# Tuning a minibinder against a flavodoxin-like protein

The target is a flavodoxin-like domain-containing protein from Actinomycetes, possibly just one domain of it.

Target sequence: MRALVVVESVFGNTRRIAEEVARGLAHGLGESGQVRVADVGDAGDPLGGVDLLVVGGPTHAFAMTRMSTRRNAAEQAGGGAQPAETGLREWLATLAEAPMDVRAAAFDTRVDRPRLPGSAAAGAARRLRRLGYDLVARPETFRVSGTQGPLCEGELGRARAWAPASPAPPPPPPAPPERAERRRPDRGSNDP

Starting binder, 63 residues with two helices: EMTLEELEFYLKNYSDELKEVRPELEELKNKDEEEYKEDKKEYDSAMAQYEKFKKQEKKMKSQ

Predicted starting complex, target first:
Amino acid sequence: MRALVVVESVFGNTRRIAEEVARGLAHGLGESGQVRVADVGDAGDPLGGVDLLVVGGPTHAFAMTRMSTRRNAAEQAGGGAQPAETGLREWLATLAEAPMDVRAAAFDTRVDRPRLPGSAAAGAARRLRRLGYDLVARPETFRVSGTQGPLCEGELGRARAWAPASPAPPPPPPAPPERAERRRPDRGSNDP
Amino acid sequence: EMTLEELEFYLKNYSDELKEVRPELEELKNKDEEEYKEDKKEYDSAMAQYEKFKKQEKKMKSQ
Repeated sequence: MRALVVVESVFGNTRRIAEEVARGLAHGLGESGQVRVADVGDAGDPLGGVDLLVVGGPTHAFAMTRMSTRRNAAEQAGGGAQPAETGLREWLATLAEAPMDVRAAAFDTRVDRPRLPGSAAAGAARRLRRLGYDLVARPETFRVSGTQGPLCEGELGRARAWAPASPAPPPPPPAPPERAERRRPDRGSNDP
Repeated sequence: EMTLEELEFYLKNYSDELKEVRPELEELKNKDEEEYKEDKKEYDSAMAQYEKFKKQEKKMKSQ
């Protein structure tokens, strides 16, 4: 089972959430699971071999970022920060229709106060659904205390616990012969 | 509590994004009616919030 977490992050808060979501997914999938986190600029085409696609991005105004809001955020960060040319919205626009039975979920980060309408997660989820992905969780929002962070207390733990409620299908049951083996009746020679 | 600096940051983000969304919304109107309705609802809600921010800014600057 393979899961991919694709994230847009300007100030690092959304990336930290994505990493905790990935840790939660890895825990739920166990040893047979593969979970990878990629920035939108590095994600490539996720269609091959992915069973679960989780996407996340910040909500800077009322939806997924656009060039203008990314530019505004880069200016707020100061220094030589350059706005990314590609955010979650642009990356989703490059996706083909989902392969059969690929599951998805979406999350965002946004300021805790004031409470504002709209969410990047809701927009991303709607886009994924129209591409044919099976949305397995409600869009989720994680809160930051100011426009640049930090994350509100407890949000990293909540992200780890949130990791989408519908993980990849369970592996085929192995034959349970070691537990269900009824002691070979004719060859107890290895039995003490 | 929102400071004037924070409010002006929200105003700029809302103004810039609403301007970018408007032509996309008009194109969507003829392309996909169901998606248009959802995006229009989001746009109208954001526009209402933007107007609230503008009134708040005016009040804060008049002090």

The site on the target includes a loop from H60 to R66, a helical stretch from S68 to Q76, a loop carrying P114, L116 and P117, and the helical arginines R89, R126 and R130. All structures and binding effects here are computed rather than measured, so they may be mistaken.

Each candidate carries substitutions in the binder and is compared with the baseline, the best design so far. Every residue mentioned with a number below 60 is the binder's; the rest are the target's.

## 1. What does D16Y + E35W do?

Prediction: Computed binding goes down sharply. In the starting design, D16 on helix 1 hydrogen-bonds to target N72, and E35 on helix 2 forms a salt bridge with target R130. With both replaced by bulky aromatics, no reliable pose emerges, so the contacts cannot explain the drop.

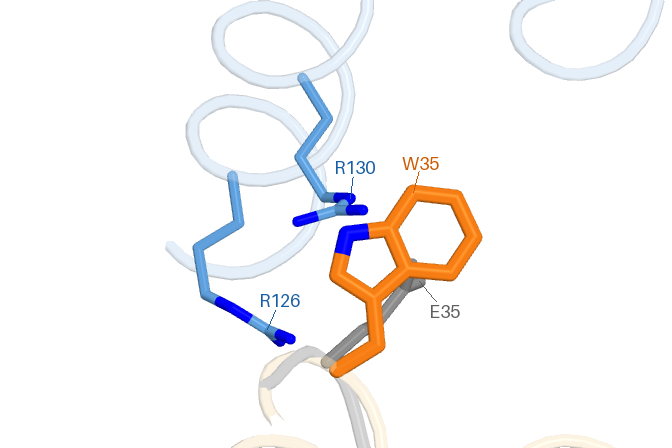
E35W overlaid on the baseline pose near target R126 and R130, with the old side chain gray, the new one orange and target residues blue. The close-ups each come from a single predicted structure, whose polar contacts are dashed; the text goes by what most predictions agree on, which may be fewer bonds.

## 2. How does F9Y + V21T fare?

Prediction: Predicted affinity increases, and this becomes the baseline. Both substitutions put a hydroxyl on helix 1. Y9 keeps phenylalanine's contacts and adds target A73, while T21 hydrogen-bonds to target R66, which valine only rested against. Binder E38 and D39 also gain salt bridges to R130 as D32 loses its own. Either substitution could be responsible.

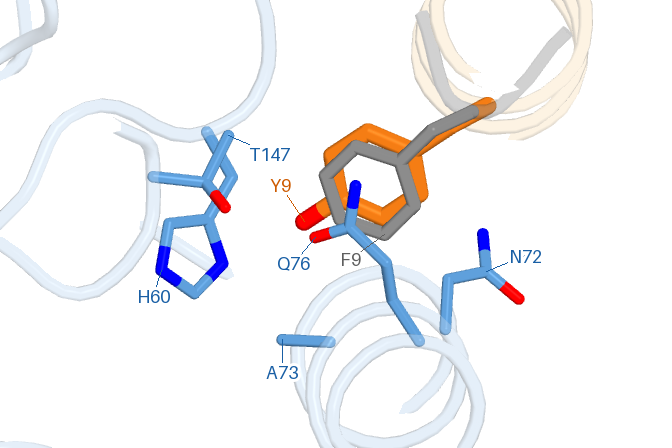
F9Y beside target N72, A73, Q76 and T147.

## 3. What happens with P23A + N30G?

Prediction: Computed binding goes down. Neither helix 1 position touches the target consistently, before or after, yet T21 loses its hydrogen bond to target R66. The effect may be indirect, through the binder's shape or flexibility.

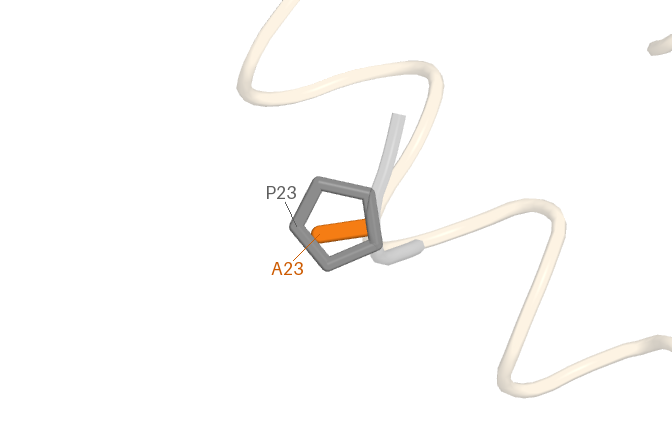
P23A, with no target residue near enough to draw.

## 4. What comes of L18Y + E24V?

Prediction: There is a large decrease in predicted affinity. On helix 1, Y18 lies against target F62 as leucine did, but V24 cannot replace glutamate's salt bridge to R66. The hydrogen bonds from binder E20 and T21 disappear too. A weakened polar network around R66 is plausible, though the larger ring may contribute.

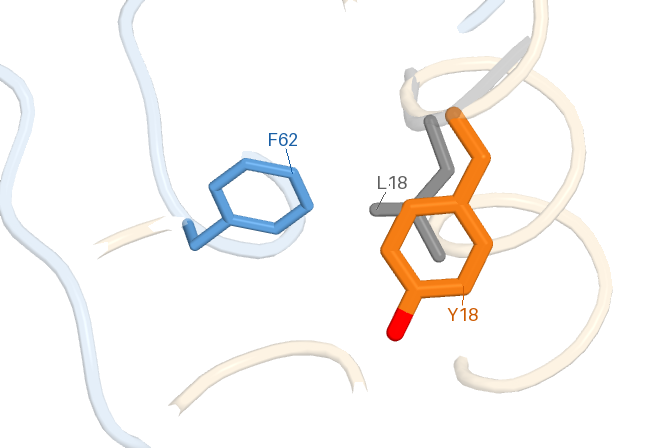
L18Y next to target F62.

## 5. How does E17R + E24D compare?

Prediction: Computed binding falls steeply. E17, on helix 1, forms salt bridges with target R66 and R89; arginine loses both, and the pose shifts. D24 still pairs with R66 and adds a hydrogen bond to S68, which makes the charge reversal at 17 the likelier cause.

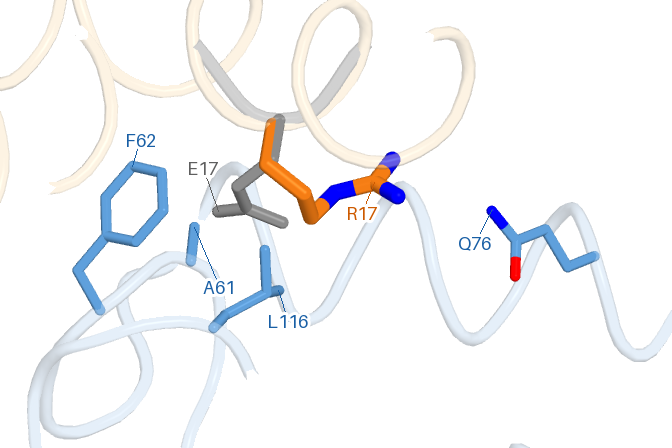
E17R near target A61, F62, Q76 and L116, with the old binder overlaid on the new pose.

## 6. What does D16L do on its own?

Prediction: Predicted affinity increases, so L16 joins the baseline. This helix 1 position gives up its hydrogen bond to target N72, stays against S68 and gains contact with T69. Leucine probably covers this uncharged patch better than aspartate, and it also favors a helix.

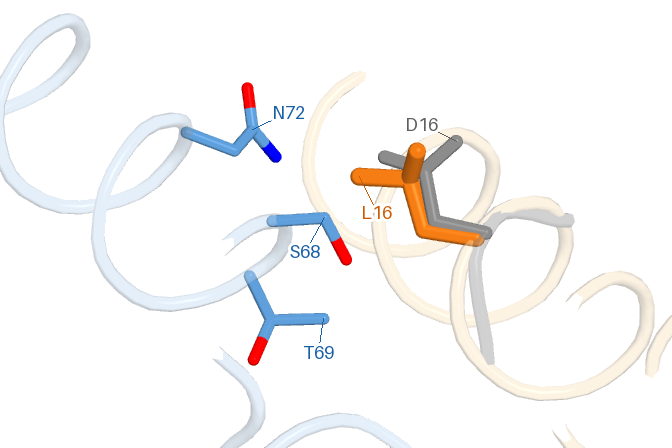
D16L beside target S68, T69 and N72.

## 7. What about E38N + E42R?

Prediction: Computed binding is about the same, and the baseline stays. On helix 2, N38 loses glutamate's salt bridge to target R130. R42 trades a salt bridge with R126 for a close approach of like charges, and binder D39 lets go of R126 too. The contacts suggest a loss that does not appear, so these pairings may contribute little.

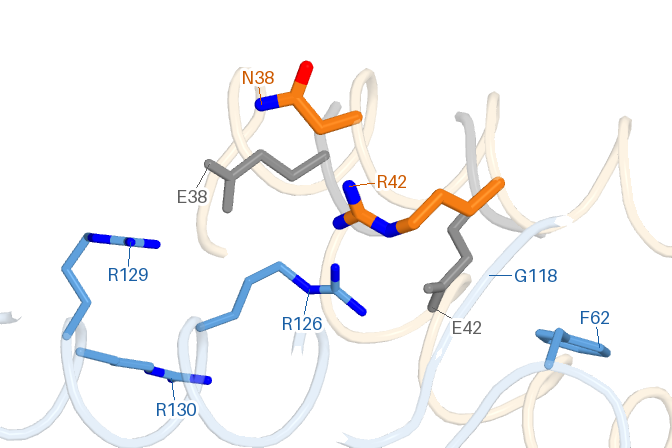
E38N + E42R near target F62, R126, R129 and R130.

## 8. What is the effect of E5R + E17R?

Prediction: Predicted affinity decreases sharply. On helix 1, E5 only grazes target Q76, whereas E17 pairs with R66 and R89. The candidate has no dependable pose to inspect. Still, both candidates carrying R17 have fared badly, which suggests repulsion from those arginines.

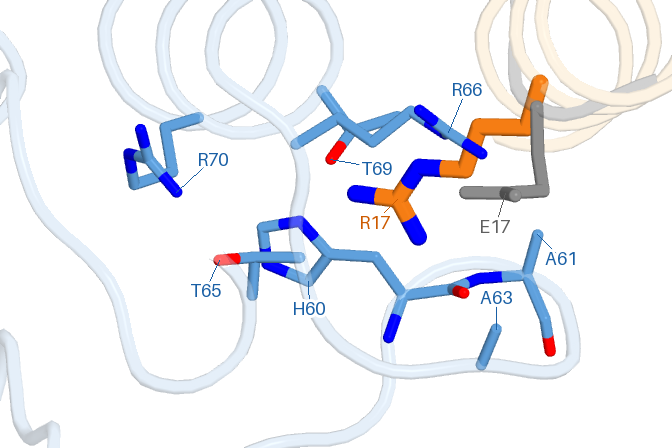
E17R overlaid on the baseline pose near target A61, A63, R66 and T69.

## 9. Where does N13Q + A46G lead?

Prediction: Computed binding goes up, and both substitutions are carried forward. On helix 1, the longer Q13 keeps the hydrogen bond to target N72 and adds one to the backbone of T69. On helix 2, G46 only brushes F62, which alanine packed against. This pair alone cannot show which change helps.

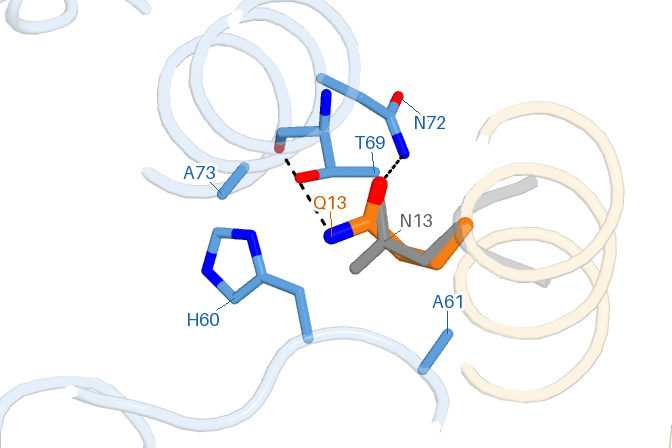
N13Q among target A61, T69, N72 and A73.

## 10. How does E17D + Q49W fare?

Prediction: Predicted affinity decreases. D17 keeps the salt bridges to target R66 and R89 but no longer packs against R66. W49, on helix 2, adds P117 to glutamine's contact with L116. The shorter acid may fit less well, or the tryptophan may be too bulky.

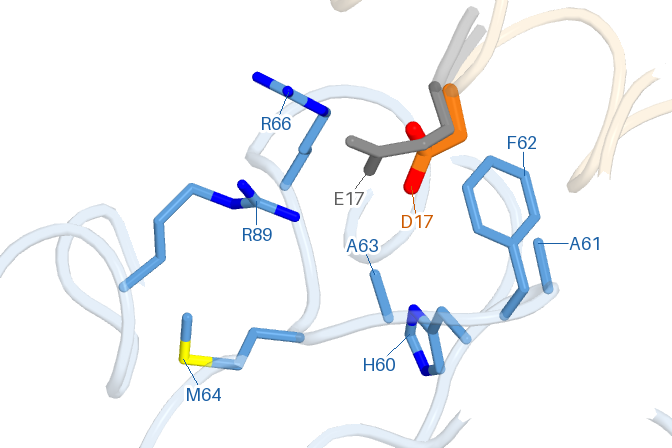
E17D near target F62, R66 and R89.

## 11. What happens with Y14L + G46D?

Prediction: Computed binding goes down by a large margin. L14, on helix 1, touches target A61 and F62 as tyrosine did. D46 now presses against F62, while binder E42 loses contact with that ring. Placing a charge against a hydrophobic surface is probably costly, and losing the aromatic at 14 may be too.

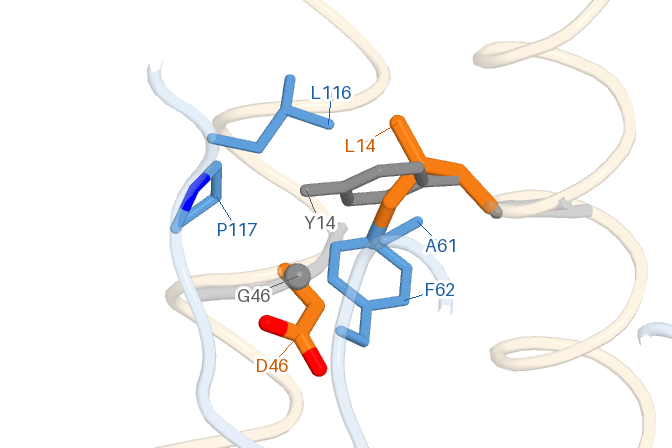
Y14L + G46D near target A61, F62, L116 and P117.

## 12. What does E24R + E35W do?

Prediction: Computed binding goes down. R24 loses glutamate's salt bridge to target R66 and finds no steady partner. W35 lies against R127 and R130, but the salt bridges from binder positions 35, 38 and 39 to R130 vanish, while D32 gains one. Either lost acid could matter.

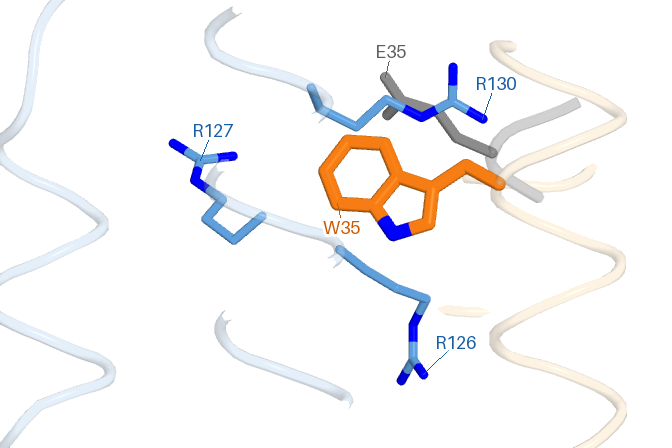
E35W beside target R126, R127 and R130.

## 13. How does E20R + Q49S compare?

Prediction: A large drop in predicted affinity follows. E20, on helix 1, pairs with target R66 and hydrogen-bonds to S68; arginine loses both interactions and brings positive charge close to R66. The smaller S49 leaves L116 and only skims P117. Repulsion is a likely cause, with lost packing a possible second.

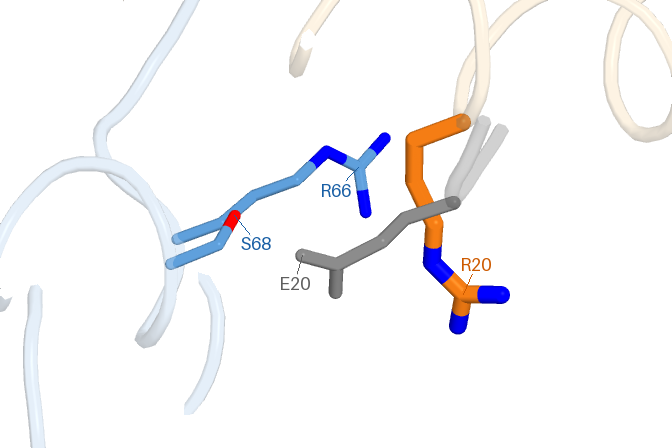
E20R next to target R66 and S68.

## 14. What comes of E35D + F53M?

Prediction: Computed binding is essentially unchanged, so neither is kept. On helix 2, D35 retains the salt bridge to target R130 and adds one to R129, while M53 gives up most of phenylalanine's contact with L116. The effects may cancel, or both may be small.

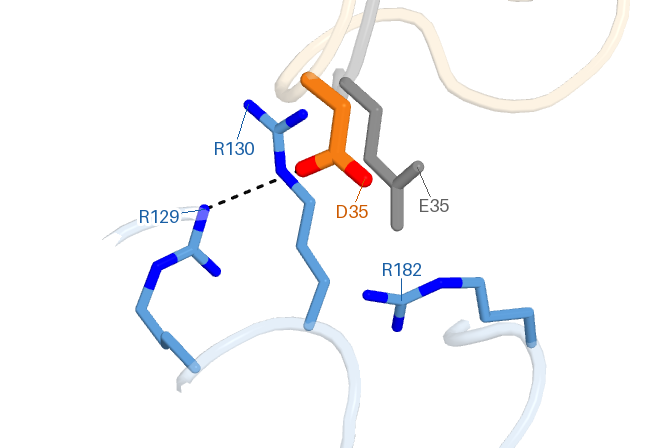
E35D near target R129, R130 and R182.

## 15. What does the reversion Q13N do?

Prediction: Predicted affinity holds about level, and Q13 stays. Asparagine keeps the hydrogen bond to target N72 but loses the one to the T69 backbone, which therefore seems dispensable. This points to A46G as the likelier source of candidate 9's gain, though the contacts do not show why.

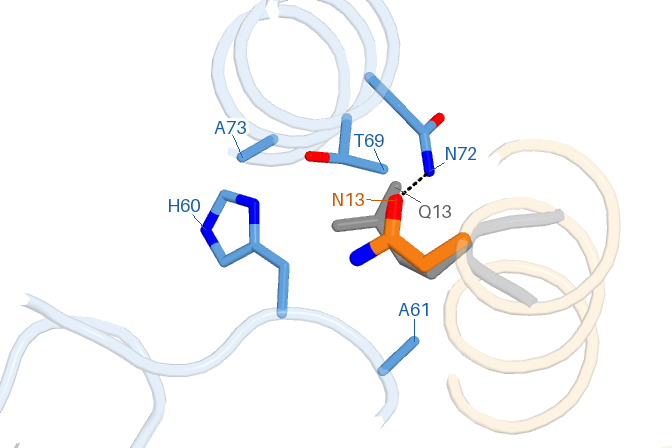
Q13N among target A61, T69, N72 and A73.

## 16. What is the effect of K12T?

Prediction: Computed binding stays about the same, and the baseline keeps K12. Threonine rests against target N72 just as lysine does, so this helix 1 position appears to need neither length nor charge.

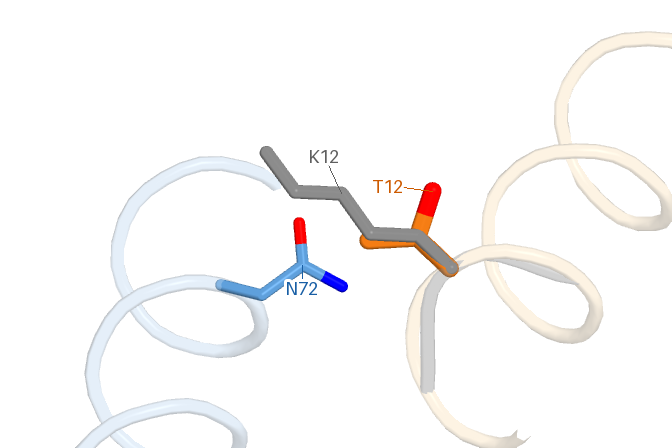
K12T beside target N72, with the old binder overlaid on the new pose.

## 17. How does E20D + G46A fare?

Prediction: Predicted affinity decreases. D20 still hydrogen-bonds to target S68 but loses the salt bridge to R66, presumably for lack of reach. A46 packs against F62 again, while binder Y9 loses contact with N72 and A73. The result fits a preference for glycine at 46, although the shorter acid could also explain it.

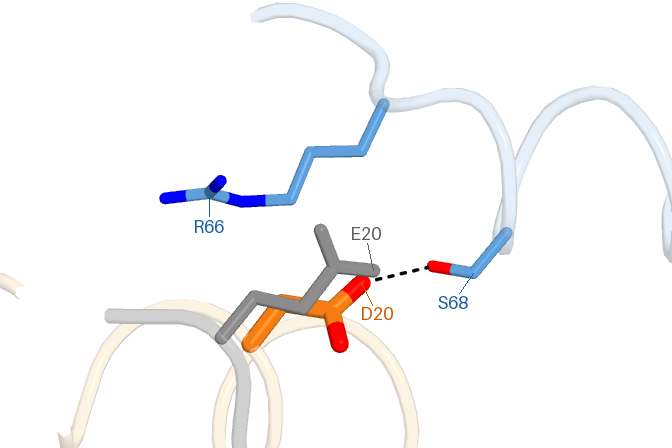
E20D next to target R66 and S68.

## The resulting design

The best design is candidate 9, which carries F9Y + N13Q + D16L + V21T + A46G. Its predicted affinity is far higher than the start's, and its interface is modelled with confidence.

Final sequence: EMTLEELEYYLKQYSLELKETRPELEELKNKDEEEYKEDKKEYDSGMAQYEKFKKQEKKMKSQ

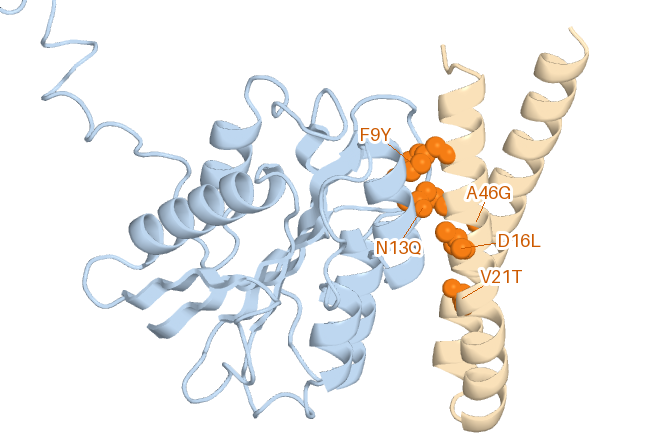
The final complex, with the target pale blue, the binder pale orange and side chains that differ from the start as orange spheres.

## What this target wants from a binder

The predictions favor an acidic face on helix 1. Binder E17, E20 and E24 pair with target R66, E17 also reaches R89, and T21 adds a hydrogen bond. Every candidate that replaces one of these glutamates has lower computed binding, though each carries a second substitution.

Along the target's S68 to Q76 stretch, the favored side chains are leucine at binder position 16, an amide at 13 and tyrosine at 9, the last adopted together with T21. Around target F62, the predictions favor keeping Y14 and L18, with glycine at 46.

Helix 2 looks more tolerant where its acids meet target R126 and R130, while binder Q49 and F53 cover L116. The predictions argue most strongly against arginine at 17 or 20, and more tentatively against removing the acid at 24, putting a charge at 46, or replacing P23 and N30 together, even though neither steadily touches the target.